# Design review: a minibinder against a YcdB/YcdC repeated domain-containing protein

Target, a YcdB/YcdC repeated domain-containing protein from Lactobacillales (possibly one domain of it): MENTSNVLKGLVEIPNHYELVNELIEQRNKKKVNIIRYQNQGIYLHNGPRIIEVMEGKHLVSFKNLTEIPEGKLLSIERAKALAEKIFHKFNPTYAKGLTFMRIEQQKRSFIDENSVEQTFPVQWIKFAHRNGSYNWVTLGANGKLIEMEIDSRWDYFHGRRQTEMWDNDDWVLAREGKGPQLPSPNALA

Starting binder, 65 residues: SKEELILSFENKEGTIVEVYWDEELKKATVKFFYPSGKVIQYPPLFQGDTSKETVREIFKNMTKQ

Structure prediction before any mutation:
């Protein structure tokens, strides 16, 4: 039962010894979500290697897969865009029909390993807009490894920052709990 | 290139947001007009193979909250 999400089958391998850290019930865009976290041996390590799934009912709406530095090279721009489109169709084909490609950017992602060393690696961030007015993206590491997926992310243009809760961001969660500082703009207020 | 105003809206706080479309470049840009008199223009937030009509629909729905 370790692979309970059919959407992730064939796209993400959960590392050996990754176990459930916690499950939370929270709000995202005024809707109920389950937030599921996996880490090595089920032990919480802040900003450490981790898998985070945010589920709105049966639908995965936010996903973080920061477990290791991906091996290989980034895909060509054309292959990365095509793979992102396939991933959205696999996750929710009806939702995917409303997506319009916006752009692709090379970015970096990082995590703090068990030796307290920051590990940083290149990714491709592939952004789409949906007819419902939301932003959506897939982030691919080397060799097309799925690093992130975000569905229905809302932007507050009047305040110039993200509106949608950032349950996949450990520092944002600390701020939400009153245990850390607010993240600077353009991050969402916690 | 020449930008066309394709959408304008105002929130409850009196901030006006204008969306512009450049057909030649297929880009959208956004300007903010705050009640204080401050004006901010962000870099293009849409750059892609899309249409004016699709971008207008997306932004129109983005302001429905």

The site combines target strands around T100, M102, A129 and Y135 with loops bearing R131, N132, Y157 and F158. Throughout, residues numbered 100 or above belong to the target, and those up to 65 belong to the binder. All structures and effects on binding described here are computed, and none has been measured in a laboratory.

In the starting design, binder strand residues F9, N11, T15 and V17 gather around target F158, while F32 and helix residue F59 meet Y157. F46 reaches from a loop to M102 and A129. Along the helix, T54 touches T100, E57 forms a salt bridge with R131, and I58, N61 and M62 cover the patch from A129 to Y135. Each round is compared with the parent sequence, meaning the best design up to that point.

Round 1. Against the target, the N11G+I58Q form is predicted to perform worse than the parent sequence. In the parent, N11 on the first strand rests against F158, and I58 on the helix covers A129. The variant cannot be placed reliably on the target, so its contacts are unknown. Glycine removes a side chain and can loosen a strand, while glutamine puts a polar amide where there was a hydrophobic contact. Either could be responsible, and neither is kept.

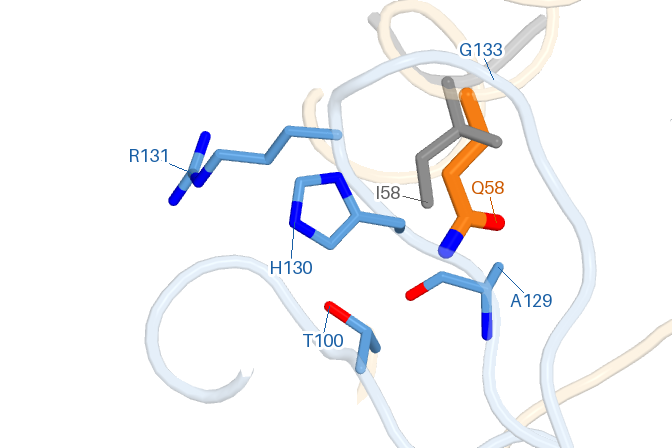
I58Q laid onto the parent's pose near target T100, A129, H130, R131 and G133, with the old side chain gray, the new one orange and target residues blue. Only one of the repeated predictions is pictured each time, with dashes for its possible hydrogen bonds; the text counts only contacts that most of the models share.

Round 2. The F46W variant is expected to bind about as strongly as the parent sequence. Phenylalanine in this binder loop contacts M102 and A129. Tryptophan keeps only M102, which neighboring L45 now also touches. The position appears to have room for a larger aromatic ring without profiting from it, and F46 stays.

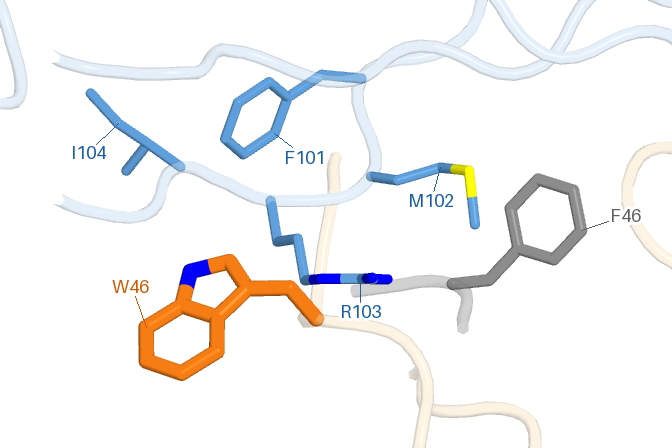
F46W beside target F101, M102, R103 and I104, with the old binder laid onto the new pose.

Round 3. The prediction for I40L+M62A is affinity-enhancing. Position 40, on the fourth strand, makes no consistent target contact as either isoleucine or leucine. On the helix, M62 lies against G133, Y135 and Y157, and alanine retains G133 and Y157. Elsewhere, Y42 gains a hydrogen bond to W155, L45 meets M102 and T63 meets Y157. A shorter side chain at 62 may let the binder settle closer, although the substitutions are not tested separately. Both are carried forward.

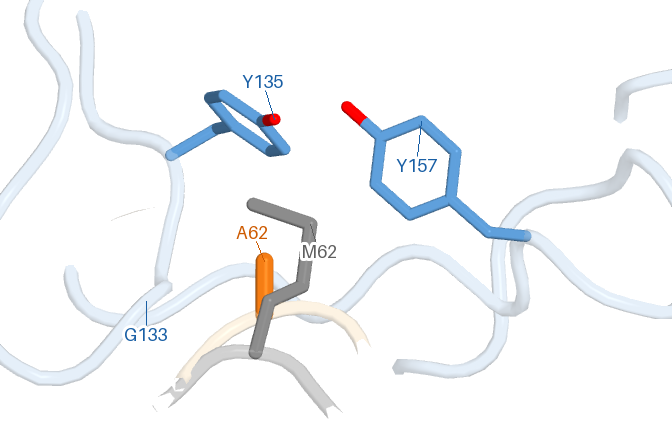
M62A with target G133, Y135 and Y157.

Round 4. With F9V, predicted binding improves greatly. This first-strand position contacts F158 both before and after, so the contacts alone do not explain the size of the gain. Valine is compact, hydrophobic and well suited to a strand, and it may accommodate the target's ring more comfortably than another phenylalanine does. F9V joins the parent sequence.

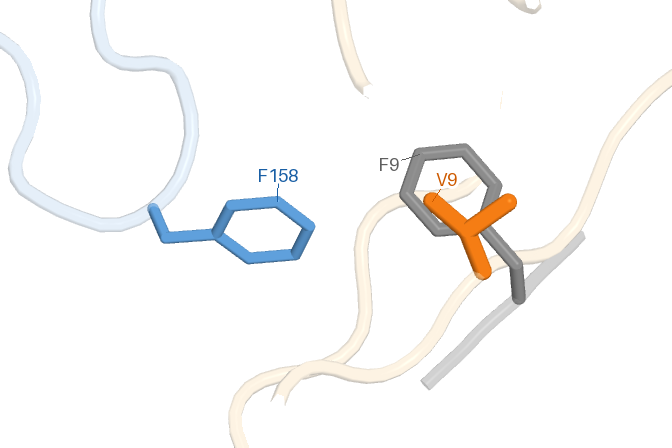
F9V with target F158.

Round 5. Set P44E against the parent sequence, and the two are modelled to bind about the same. Neither proline nor glutamate at this fourth-strand position holds a lasting contact with the target. The variant loses the hydrogen bond from Y42 to W155, along with the contacts of V30 and Y42 with Y157, at no evident net cost. The added charge finds no steady partner in this background, and the parent is unchanged.

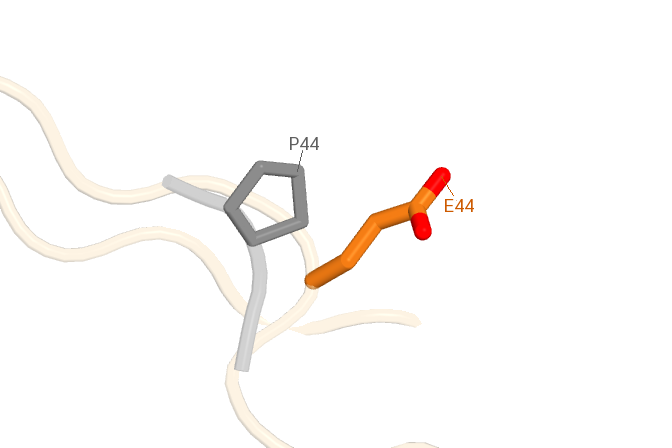
P44E, with no target residue near enough to be drawn.

Round 6. The L45Q+T54H form performs on a par with the parent sequence in the prediction. Glutamine at 45, on the fourth strand, preserves leucine's contact with M102 and adds a hydrogen bond to R103. On the helix, T54 only grazes T100, and histidine has no regular partner. T63 also loses contact with F158. The new hydrogen bond may be offset by these losses, or may be worth little in competition with water. Neither substitution is adopted.

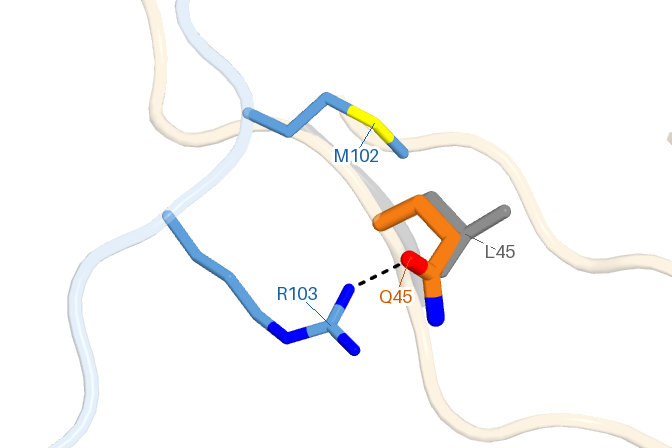
L45Q with target M102 and R103.

Round 7. The F46V+N61Q variant is predicted to bind far less strongly than the parent sequence. F46 spans T100, M102 and A129 in the parent, whereas valine merely brushes F101 and M102. On the helix, N61 hydrogen-bonds to the backbone of R131 and touches N132, and the longer glutamine keeps only the N132 contact. Binder Q47 also comes away from R103. Lost hydrophobic coverage and the lost hydrogen bond are both plausible causes, and both substitutions are dropped.

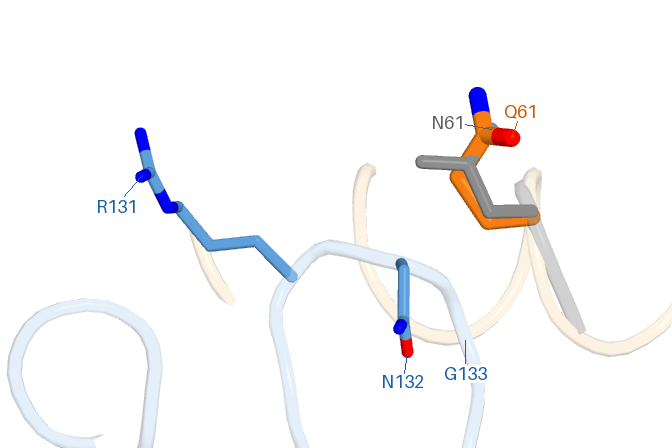
N61Q with target R131, N132 and G133.

Round 8. Y42E+P44E is computed to be affinity-enhancing. Both positions lie on the fourth strand. Y42 hydrogen-bonds to W155 and leans on Y157, while E42 has no stable contact in this model. E44, unlike the proline it replaces, lies along M102 and forms salt bridges with R103 and K127. The contacts of L45 with M102, F46 with A129 and T63 with F158 are lost. Pairing an acid with this basic patch probably outweighs those losses. Since P44E alone is neutral in round 5, the gain needs Y42E, perhaps because removing the tyrosine lets the strand bring E44 into reach. Both enter the parent sequence.

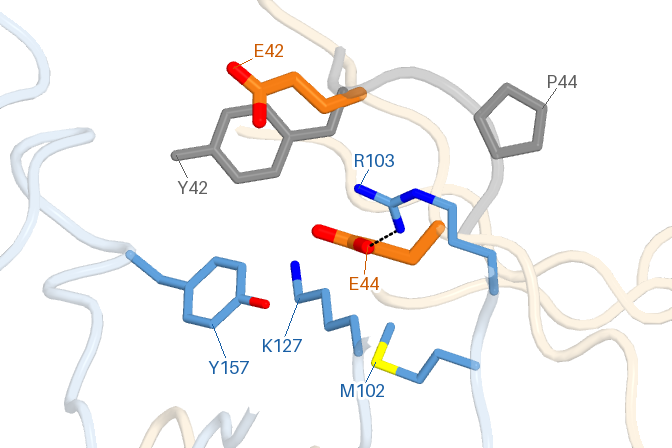
Y42E+P44E near target M102, R103, K127 and Y157, with the old binder laid onto the new pose.

Round 9. With E13W+E44R, modelled binding worsens sharply. Loop residue E13 has only a glancing contact with H159, and tryptophan finds no firm one. Arginine at 44 still lies against M102 and hydrogen-bonds to Y135, and F46 regains A129. However, the salt bridges from position 44 are gone, and a positive charge now sits close to K127. Charge reversal is the likelier cause, though a cost from E13W cannot be excluded. The parent keeps both glutamates.

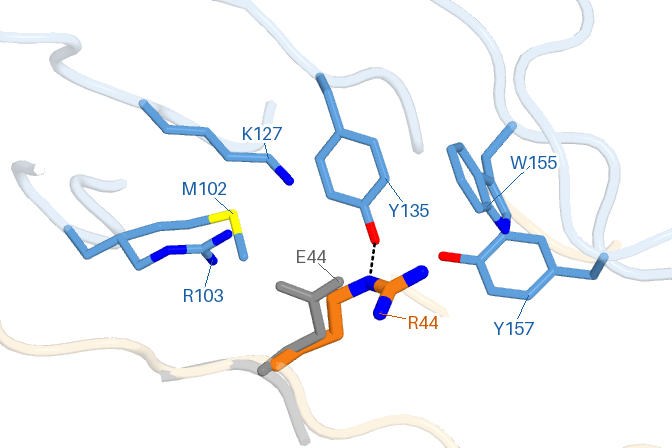
E44R among target M102, R103, K127, Y135, W155 and Y157.

Round 10. Comparing V30T+F46E with the parent sequence, the variant is expected to bind much more weakly. On the third strand, V30 sits against Y157, which threonine scarcely reaches. Glutamate at 46 exchanges the ring's packing against M102 for a hydrogen bond between their backbones. E44 loses its M102 contact and its salt bridges, instead making a backbone hydrogen bond to R103 and a hydrogen bond to Y157, while V17 picks up Y157. These new contacts seem a poor trade for the hydrophobic packing and charge pairing. Neither substitution is retained.

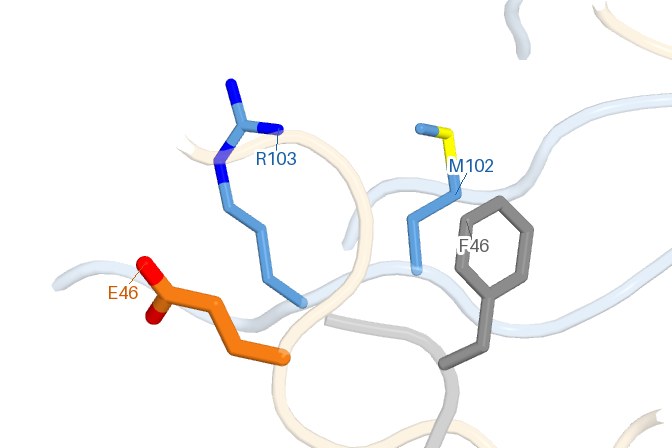
F46E near target M102 and R103, with the old binder laid onto the new pose.

Round 11. Against the target, the F46Q form is predicted to perform far worse than the parent sequence. Where phenylalanine rests on M102, glutamine only skims F101 and M102. The salt bridge from E44 to R103 and the backbone hydrogen bond between Q47 and M102 also disappear. This round isolates position 46. Together with the tolerated tryptophan and the unfavorable valine and glutamate variants, it suggests that a large aromatic side chain seats the loop and positions its neighbors. F46 remains.

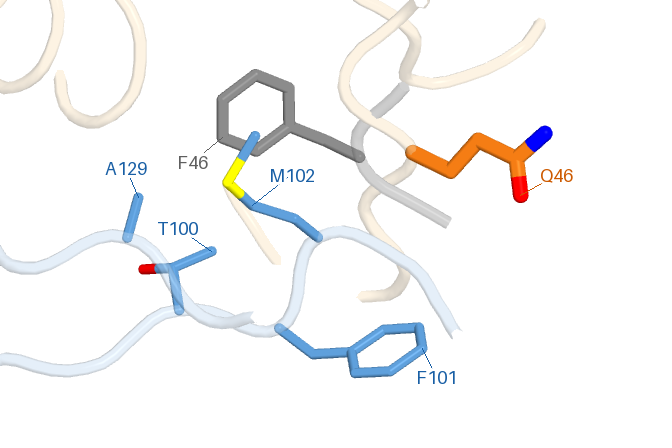
F46Q with target T100, F101, M102 and A129.

Round 12. The V9Q+N11M variant is computed to bind less strongly than the parent sequence. V9 and N11 both contact F158 from the first strand, and neither replacement stays in touch with the target. T15 and V17 lose F158 as well, and F59 loses Y157. The whole cradle around F158 appears to be disturbed, possibly because longer, flexible side chains fit it poorly. The pair is set aside.

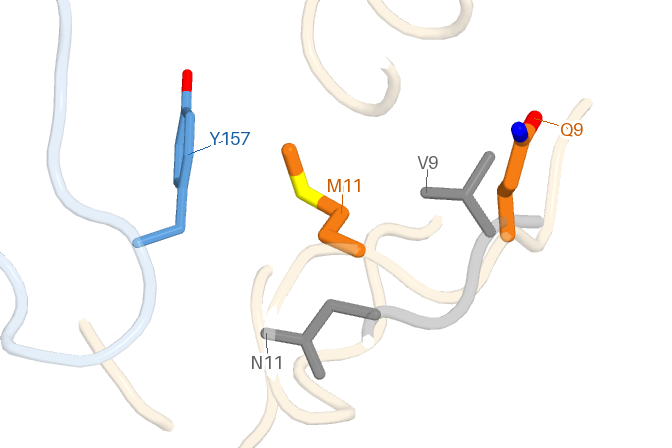
V9Q+N11M with target Y157, the old binder laid onto the new pose.

Round 13. The prediction for F32T is affinity-enhancing. Phenylalanine on the third strand lies against Y157, whereas threonine hydrogen-bonds to that residue's backbone. V17 gains contact with Y157, and Y34 now touches F158 and hydrogen-bonds to its backbone. A small, strand-favoring residue with a hydroxyl probably gives the sheet access to polar backbone groups that the ring had screened. F32T is carried forward.

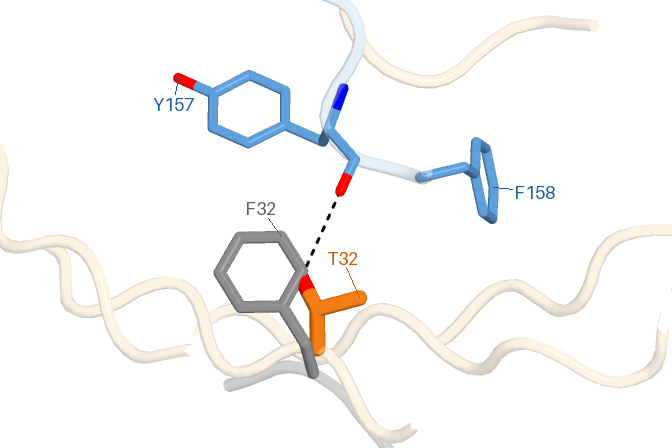
F32T with target Y157 and F158.

Round 14. With Y34N, predicted binding holds. Asparagine at this third-strand position gives up tyrosine's packing and backbone hydrogen bond with F158. E42, which in the current parent hydrogen-bonds to W155 and touches Y157, loses both, and E57 no longer packs against R131. In exchange, T32 reaches F158, and Q41 hydrogen-bonds to W155 and the Y157 backbone. The rearrangement seems to compensate, suggesting that tyrosine is not essential here. The parent keeps Y34.

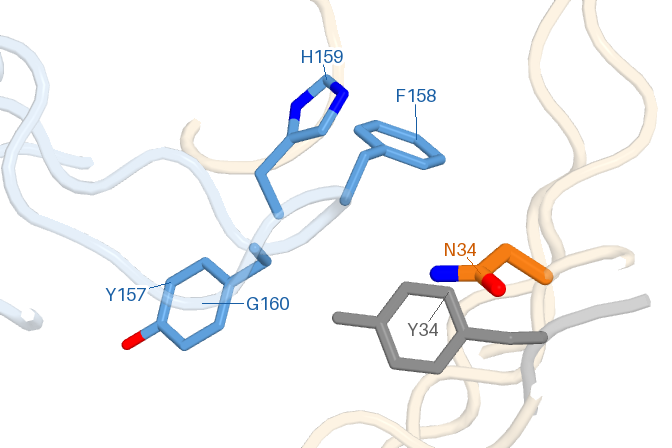
Y34N with target Y157, F158, H159 and G160.

Round 15. E10R and the parent sequence are modelled to bind about the same. Glutamate and arginine at this first-strand position each make only marginal contact with F158. Neither has a charged partner on the target, which may be why reversing the charge matters so little. E10 stays.

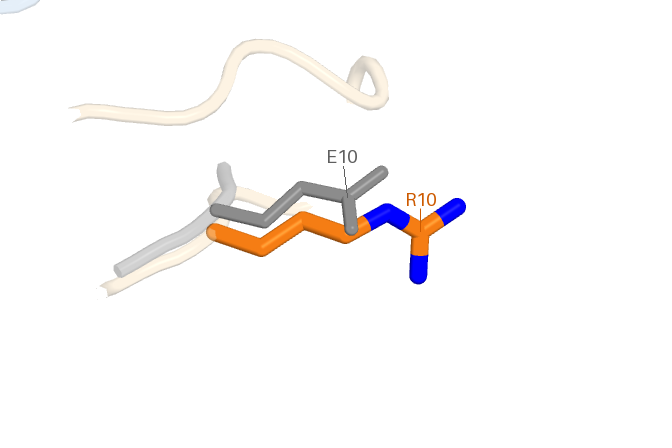
E10R, with no target residue near enough to be drawn.

The best design overall is the round 13 variant, which carries F9V+F32T+I40L+Y42E+P44E+M62A. It is predicted to bind far better than the starting design, and its interface is modelled with confidence.

Final sequence: SKEELILSVENKEGTIVEVYWDEELKKATVKTFYPSGKVLQEPELFQGDTSKETVREIFKNATKQ

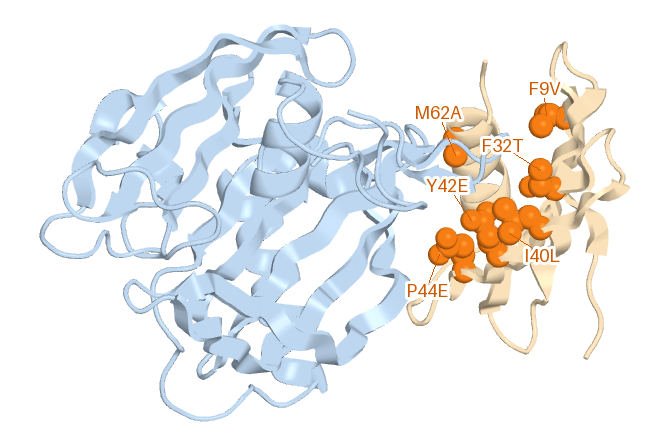
The whole final complex, with the target pale blue, the binder pale orange and the side chains that differ from the start as orange spheres.

The predictions favor a binder that surrounds target Y157 and F158 while leaving them room. V9, N11, T15 and V17 cradle F158, and V17, V30, F59, A62 and T63 enclose Y157. The clearest preferences are a compact hydrophobic residue at 9 and a small hydrogen-bonding residue at 32, each outperforming phenylalanine as a single substitution. Alanine at 62 fits the same pattern, but is tested only together with I40L.

At target M102, the predictions favor a large aromatic residue at 46, flanked by the backbone hydrogen bond from Q47 and by an acid at 44 facing R103 and K127. That acid is favored in combination with Y42E and brings no gain alone. On the helix, the best design retains E57 paired with R131, hydrophobic I58 over A129 and N61 bonded to the R131 backbone, though none is tested in isolation.

The firmest thing to avoid is losing the aromatic ring at 46. Paired substitutions also argue against a positive charge at 44, long flexible residues at 9 and 11, and the combination of glycine at 11 with glutamine at 58. Positions 10, 34, 45 and 54 accept the replacements tried with little change in predicted binding.